The surface this nanobody covers is mostly a loop, together with the helix leading into it and a few neighbouring side chains. It belongs to an AlpA family transcriptional regulator from Rhodobacterales.

Target sequence: MTQLQRLGVNDSTAARMIGVTKAEFLAMVRTGTMPQPRPLGPGILRWRVADLDDALRPPRFEAEEFEP

Starting nanobody: QVQLQESGGGLVQPGGSLRLSCTASESFYDINSIGWYRQISGKERELVARIFIVDSETDYSDSVKGRFTITRDNTKNTVYLQMNSLKRGDTAVYYCNAKKGFGRNIKDIWGQGTQVTVSS

In silico complex, binder last:
Amino acid sequence: MTQLQRLGVNDSTAARMIGVTKAEFLAMVRTGTMPQPRPLGPGILRWRVADLDDALRPPRFEAEEFEP
Amino acid sequence: QVQLQESGGGLVQPGGSLRLSCTASESFYDINSIGWYRQISGKERELVARIFIVDSETDYSDSVKGRFTITRDNTKNTVYLQMNSLKRGDTAVYYCNAKKGFGRNIKDIWGQGTQVTVSS
């Protein structure tokens, strides 16, 4: 079975994919918890699915802070 | 790198009005919020007002709520601060600020500042 994979999503779909309400998702964007969308045209804002996935990943600070 | 250019400062009497503008050198790509901070002489910079790019929601300090209005020109890379009913205590250097990015990598971008003086 083959599903069409979306590359970019609007705020409602981004919120559903994250598991929150649209209002909660937009609040996370305002506070910097979630990334800004790409402006693709007049009134067209889309989040890259890859950027949403990356925003959920834990930080990799241990590797950057380690001194050999 | 986005650069910010402020204009509109000056000398005004108490009760008067000024409008500040802040123009970004390029589009608001990856900009979280744009707004204004001020530095009253001898004090640290404090938030005055900001507008969030994603949905145009606004945030005001209590000291200016009801007197100042921040707006965004959707056809330009410009944000305005309308300052009404100015008081001597509003005298400060006003800095445009943009926050870029998200998470732990949020960066502040600052303008050069514009002086607002409220005096008879």

Numbering runs sequentially along each chain, without an antibody scheme. All structures and outcomes here are computed from models of the interface, not measured.

At the start, the binder's Tyr29 lies against target Arg38 and Pro39, and its Asn32 hydrogen-bonds to the backbone of target Val29 and Arg30. In CDR2, Asp55 forms a salt bridge with that arginine, Phe52 and Glu57 flank it, and Val54 meets target Val29, Pro37 and Trp47. In CDR3, Phe102 covers target Gly32, Met34, Pro35 and Ala55, while Gly103 and Ile106 also engage the target's Gly32.

What happens with Asn32→His in the binder's CDR1?

Prediction: The variant is predicted to bind worse. Histidine keeps the hydrogen bond to the backbone of target Arg30 and touches Gln36, but loses the bond to Val29. The ring may fit this stretch of backbone less well than the smaller amide.

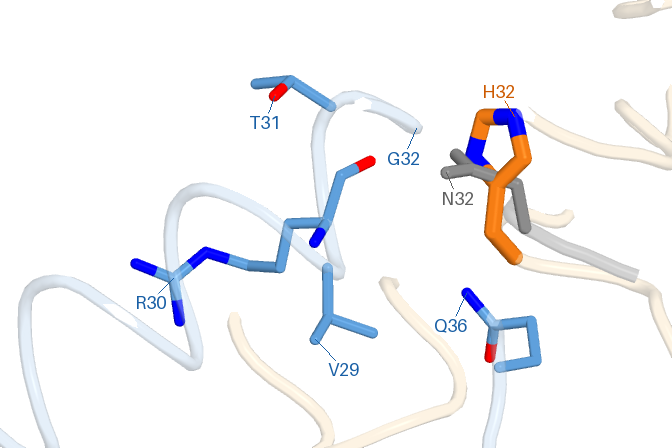
Binder Asn32→His near target Val29, Arg30 and Gln36, with the old side chain gray, the new one orange and target residues blue. Dashes in these pictures mark polar contacts in a single prediction; only those that persist from model to model count as bonds in the text.

How does the binder fare with Asp55→Gly and Phe102→Tyr?

Prediction: It is expected to bind far worse, and no reliable placement emerges. Glycine removes the charge that pairs with target Arg30, while tyrosine brings a hydroxyl to a largely nonpolar patch. Either could be responsible.

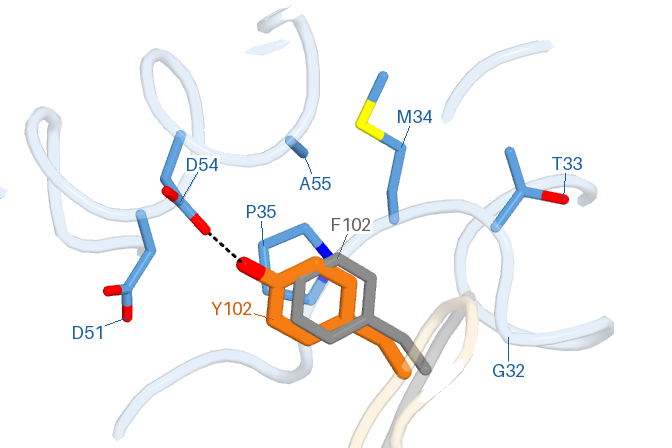
Binder Phe102→Tyr beside target Gly32, Met34, Pro35 and Ala55.

What about Asn32→Asp, Phe52→Asn and Val54→Leu together?

Prediction: This binder is predicted to bind far worse, with its position on the target uncertain. It puts a negative charge near the target's backbone, removes the ring against target Arg30 and adds bulk beside Trp47. These effects cannot be separated.

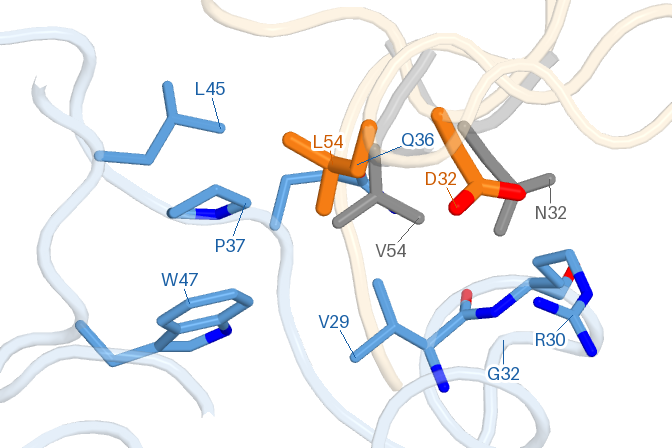
Binder Val54→Leu and Asn32→Asp, laid onto the earlier design's pose, near target Val29, Arg30, Pro37 and Trp47.

Suppose the binder takes Ile31→Val, Asn32→Ser and Phe52→Tyr: what follows?

Prediction: Computed binding is about the same, so the starting design remains the running best. Valine, like isoleucine, only grazes target Gln36, and tyrosine keeps a ring against target Arg30. Serine gives up the asparagine's bonds to the target backbone, suggesting they are dispensable in this combination.

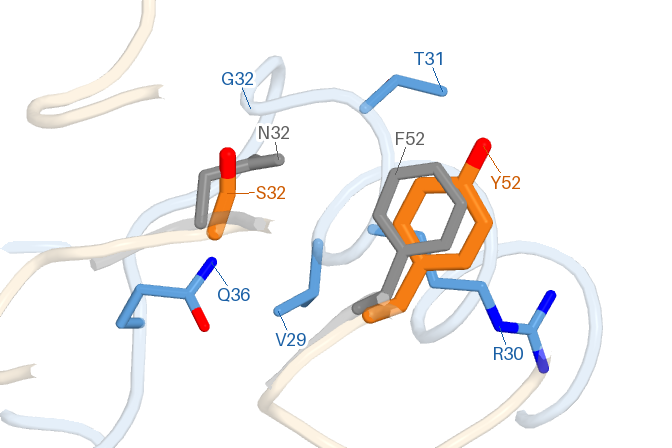
Binder Asn32→Ser and Phe52→Tyr with target Val29, Arg30 and Gln36.

What does Asp55→Phe do on its own in CDR2?

Prediction: The variant is predicted to bind worse. The salt bridge to target Arg30 disappears, and the ring settles on target Val29 and Trp47. The binder shifts, its Val54 leaving those residues for target Gln36 and Leu45. The new packing apparently does not repay the lost charge pair.

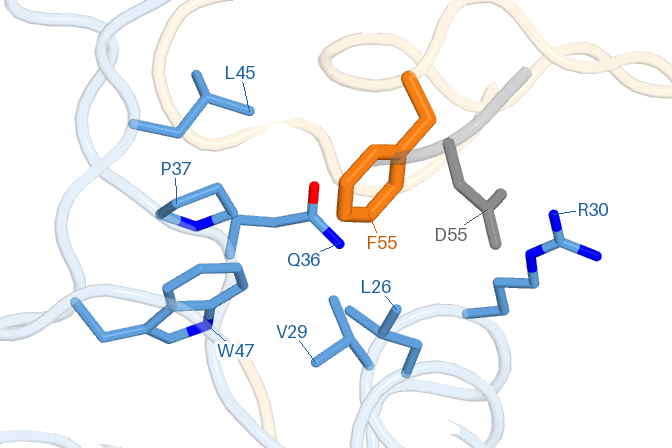
Binder Asp55→Phe among target Val29, Arg30 and Trp47.

And the same ring next door, with Val54→Phe?

Prediction: Worse binding is predicted here too. Phenylalanine keeps target Val29 and Pro37 and reaches Leu26 and Arg30, but loses Trp47. Farther away, binder Tyr29 leaves target Pro39, and binder Phe102 trades target Gly32 for Asp51 and Asp54. The site may be too tight for a ring.

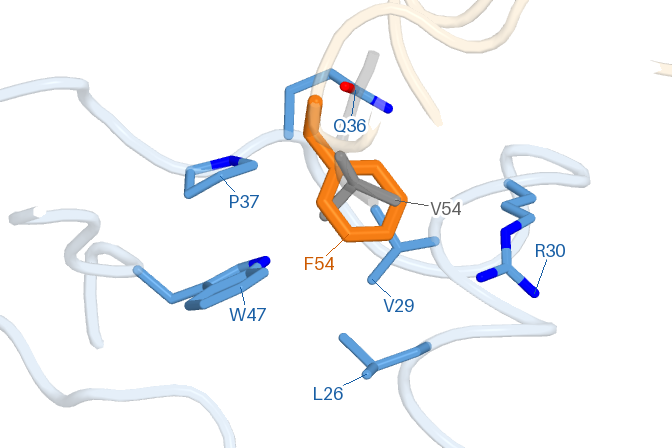
Binder Val54→Phe with target Leu26, Val29, Arg30, Pro37 and Trp47.

Where do Tyr29→Ala and Asp55→Asn leave the binder?

Prediction: It is predicted to bind far worse and finds no dependable orientation. Alanine lacks the ring that lies on target Arg38 and Pro39. Asparagine has aspartate's shape without its charge, which fits a need for the salt bridge, though this pair cannot establish it.

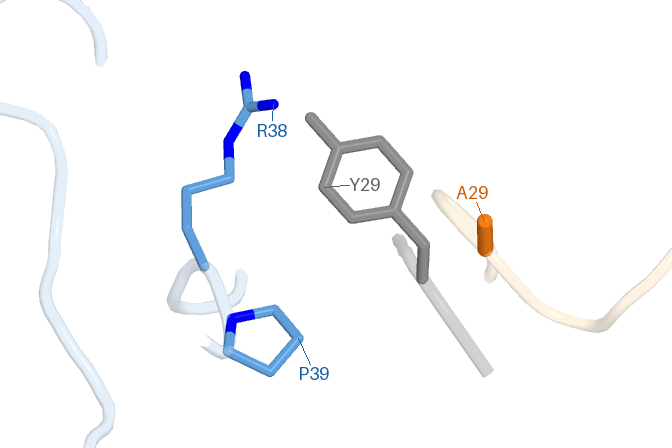
Binder Tyr29→Ala beside target Arg38 and Pro39.

What comes of Tyr29→Trp, Ile31→Asp and Phe52→Lys in the binder?

Prediction: Modelled binding is far worse, and the complex is too uncertain for contacts to be read. Lysine replaces the ring next to target Arg30 with a like charge, so repulsion is plausible, but the added bulk and acid in CDR1 may also matter.

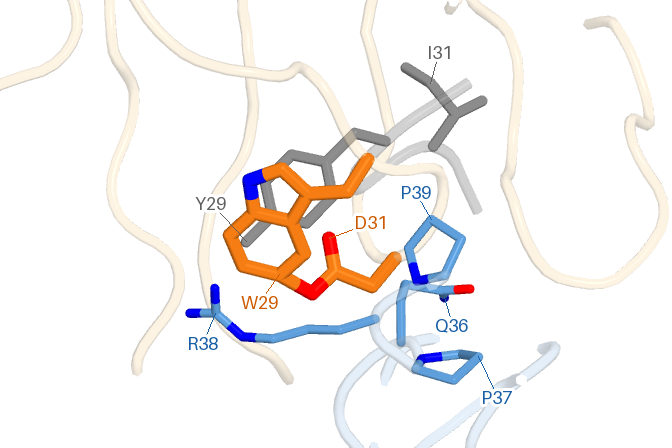
Binder Tyr29→Trp and Ile31→Asp along target Gln36 to Pro39.

How does CDR3 respond to Phe102→Leu?

Prediction: The variant is predicted to bind better and becomes the running best. Leucine holds target Met34 and Pro35 while releasing Gly32 and Ala55. Binder Asn32 exchanges its bonds to the target backbone for one to Gln36, and binder Tyr29 leaves target Pro39. A compact hydrophobic side chain seems to fit this patch better, even while covering less of it.

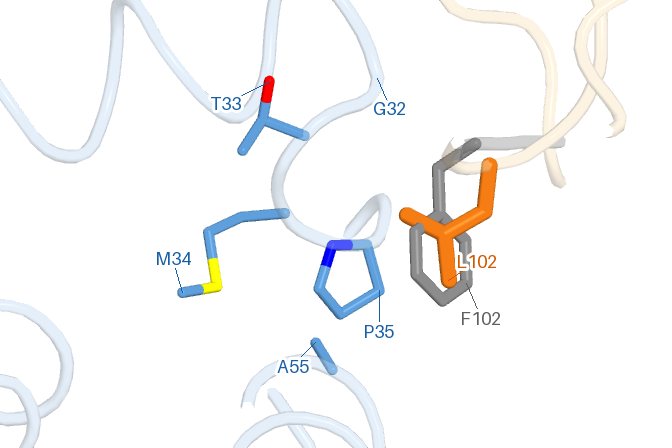
Binder Phe102→Leu near target Gly32, Met34, Pro35 and Ala55.

From there, what do the binder substitutions Leu102→Ala and Gly103→His bring?

Prediction: The pair is predicted to bind far worse. Alanine touches target Gly32 and Pro35 but misses Met34, while histidine keeps the backbone bond to Gly32 and adds contact with Ala55. Binder Ile106 loses target Gly32, and CDR1 rearranges its hydrogen bonds. Losing the methionine contact is one plausible cause, though neither substitution is tested alone.

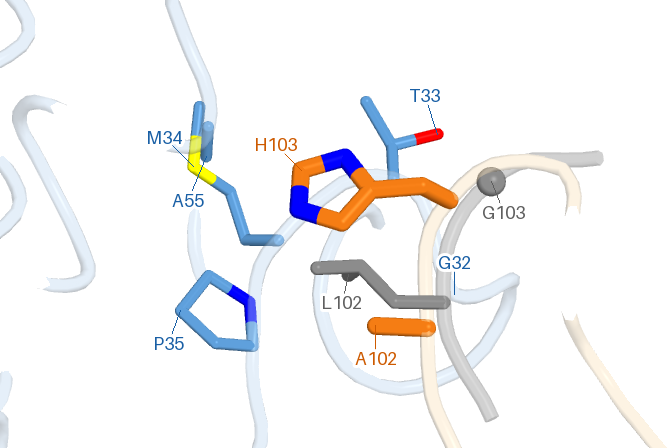
Binder Leu102→Ala and Gly103→His with target Gly32, Met34, Pro35 and Ala55.

What is the effect of Tyr29→His in CDR1?

Prediction: Expected binding is essentially unchanged, and the substitution is not kept. In the running best the tyrosine has no stable partner, and histidine only brushes target Pro37 and Pro39, so little seems gained or lost.

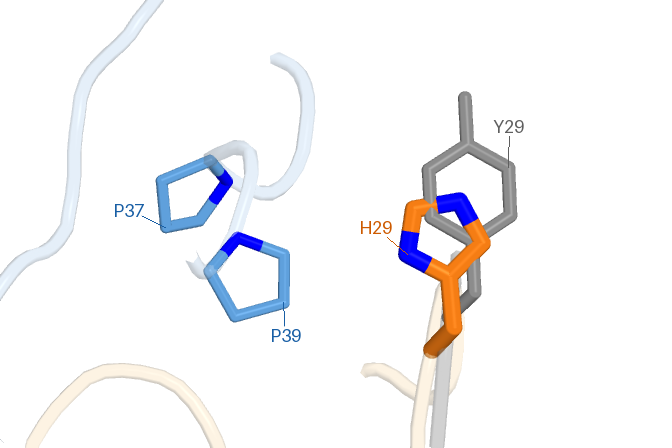
Binder Tyr29→His near target Pro37 and Pro39.

What if the binder combines Phe28→Leu, Tyr29→His and Phe52→Tyr?

Prediction: It is predicted to bind better, and all three substitutions enter the running best. His29 now rests on target Pro39, Tyr52 preserves the packing against target Arg30, and position 28 stays out of steady contact. Leucine may help position CDR1, since the other two substitutions appear in neutral variants, but its role is not isolated.

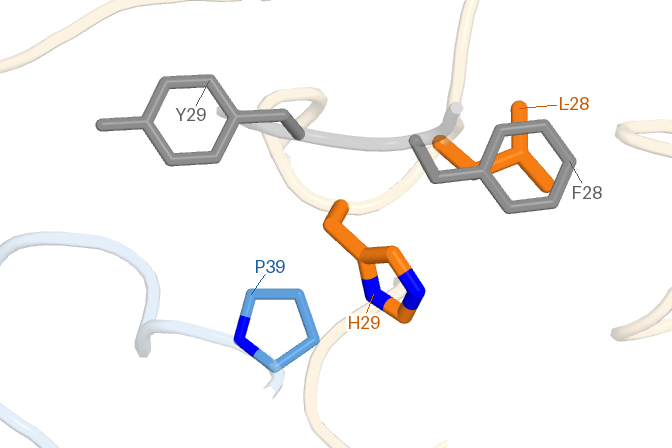
Binder Tyr29→His and Phe28→Leu with target Pro39.

How does Ile106→Tyr play out in CDR3?

Prediction: The variant is predicted to bind far worse. Tyrosine still meets target Gly32, but the binder shifts: its Leu102 loses target Met34, while its Asn32 regains a bond to the backbone of target Val29. The larger ring may lever CDR3 away from its hydrophobic patch.

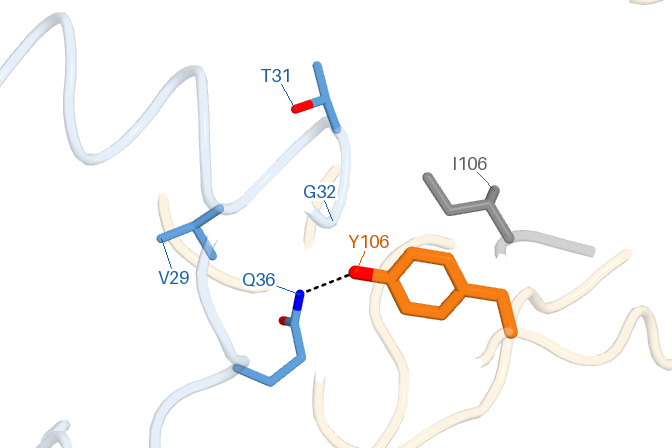
Binder Ile106→Tyr near target Thr31 and Gly32.

What would you expect from Ile31→Phe and Lys107→Gly in the binder?

Prediction: It is predicted to bind about as well, and the running best stands. Either side chain at position 31 only skims target Gln36, and position 107 has no lasting contact before or after. Both appear peripheral.

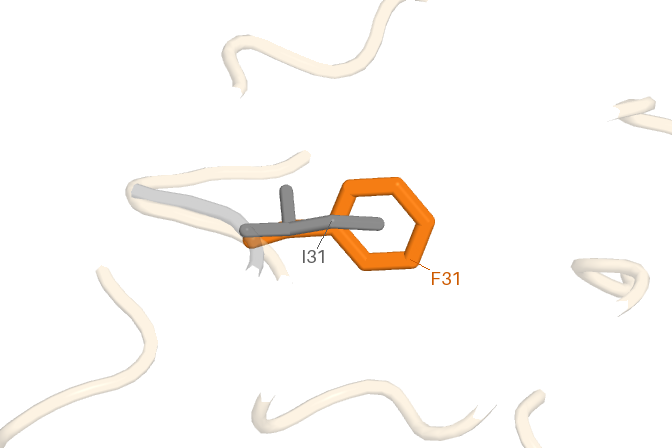
Binder Ile31→Phe, with no target residue close enough to draw.

And if the binder receives Ile53→Pro, Asp55→Gly and Arg104→Pro?

Prediction: Far worse binding is predicted, without a trustworthy arrangement of the complex. Neither Ile53 nor Arg104 steadily touches the target in the running best, but prolines could distort their loops. Glycine again removes the salt bridge to target Arg30.

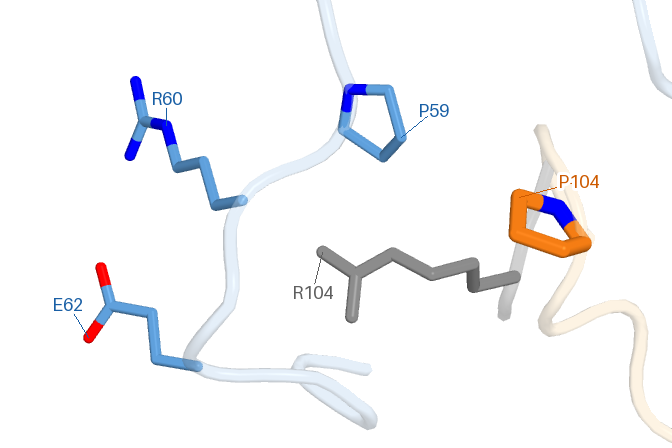
Binder Arg104→Pro near target Pro59, Arg60 and Glu62.

What do Ile53→Met in CDR2 and Gly103→Gln in CDR3 produce?

Prediction: This variant is predicted to bind better and takes over as the running best. Glutamine retains the backbone-to-backbone bond with target Gly32, adds hydrogen bonds to the backbone of target Thr33 and Ala55, and lies against Thr33. Methionine comes just within reach of target Gln36. The new bonds are the likelier explanation, although the substitutions arrive together.

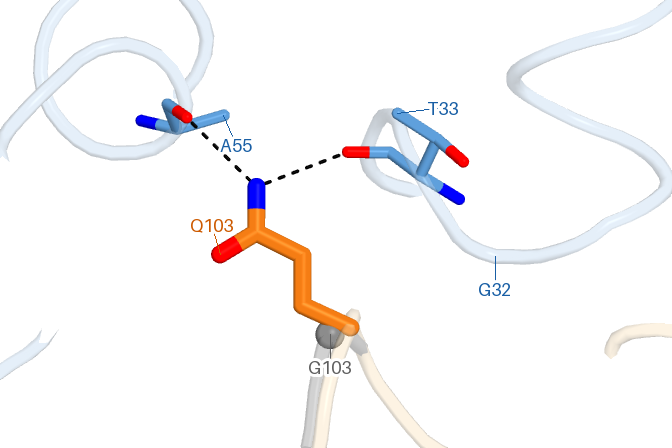
Binder Gly103→Gln with target Gly32, Thr33 and Ala55.

How do Val54→Ala and Leu102→Arg affect the binder?

Prediction: It is expected to bind worse. Alanine keeps target Pro37 but loses Val29 and Trp47. Arginine stays on target Pro35 and forms a salt bridge with target Asp54, yet gives up Met34, and binder Ile106 leaves target Gly32. The new charge pair apparently cannot replace the lost nonpolar packing.

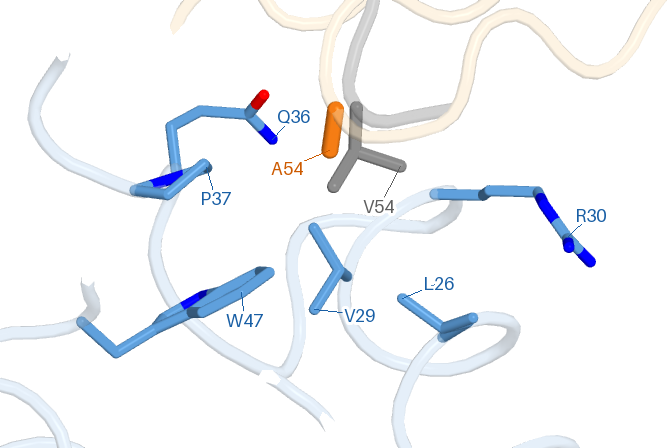
Binder Val54→Ala among target Val29, Pro37 and Trp47.

What happens to the binder with Tyr52→Asp, Asp55→Ala and Asn105→Tyr?

Prediction: It is predicted to bind far worse and cannot be placed with confidence. Target Arg30 loses both its aromatic neighbour and its original salt-bridge partner, and an acid at binder position 52 evidently offers no rescue. Binder Asn105 has no steady contact beforehand, so the effect of replacing it is unclear.

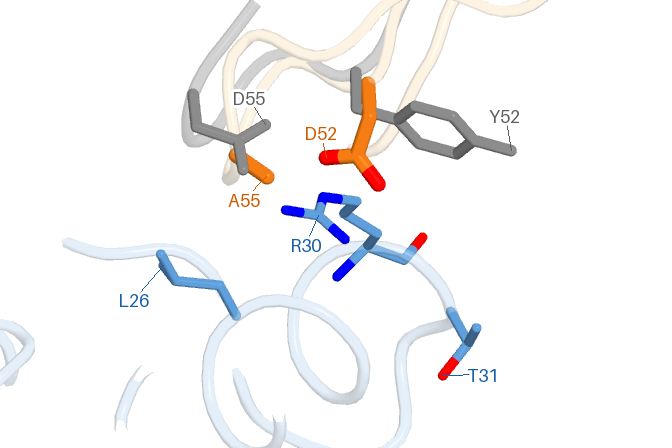
Binder Asp55→Ala and Tyr52→Asp, laid onto the earlier design's pose, near target Leu26, Arg30 and Thr31.

The best design overall carries Phe28→Leu, Tyr29→His, Phe52→Tyr, Ile53→Met, Phe102→Leu and Gly103→Gln. It is predicted to bind far better than the start, with a confidently modelled interface.

Final nanobody: QVQLQESGGGLVQPGGSLRLSCTASESLHDINSIGWYRQISGKERELVARIYMVDSETDYSDSVKGRFTITRDNTKNTVYLQMNSLKRGDTAVYYCNAKKGLQRNIKDIWGQGTQVTVSS

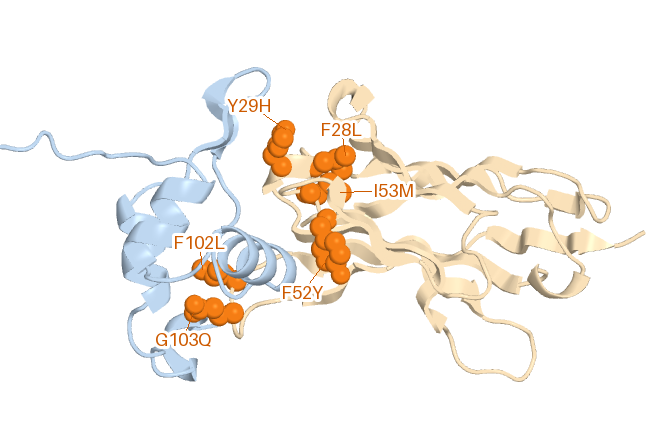
The final complex, with the target pale blue, the binder pale orange and side chains that differ from the start as orange spheres.

So what does this target want from a binder? Around target Arg30, the predictions favor an acid at binder position 55 and an aromatic ring at 52, with Glu57 alongside. Every variant that removes that acid or ring is predicted to bind worse, although only the acid is replaced in isolation. At binder position 54 they favor valine, which seems sized for target Val29, Pro37 and Trp47.

Along the target's loop, they favor binder Leu102 on Met34 and Pro35, and binder Ile106 on Gly32. Glutamine at binder position 103, introduced with Met53, offers an amide that reaches the target's backbone. At the edges of the final interface, binder His29 meets target Pro39, Asn32 meets target Gln36, and Arg104 engages target Pro59 and the backbone of Arg60.

The predictions argue against large rings at binder positions 54 and 106, against combinations that shrink or charge position 102 and lose target Met34, and most consistently against giving up the salt bridge to target Arg30.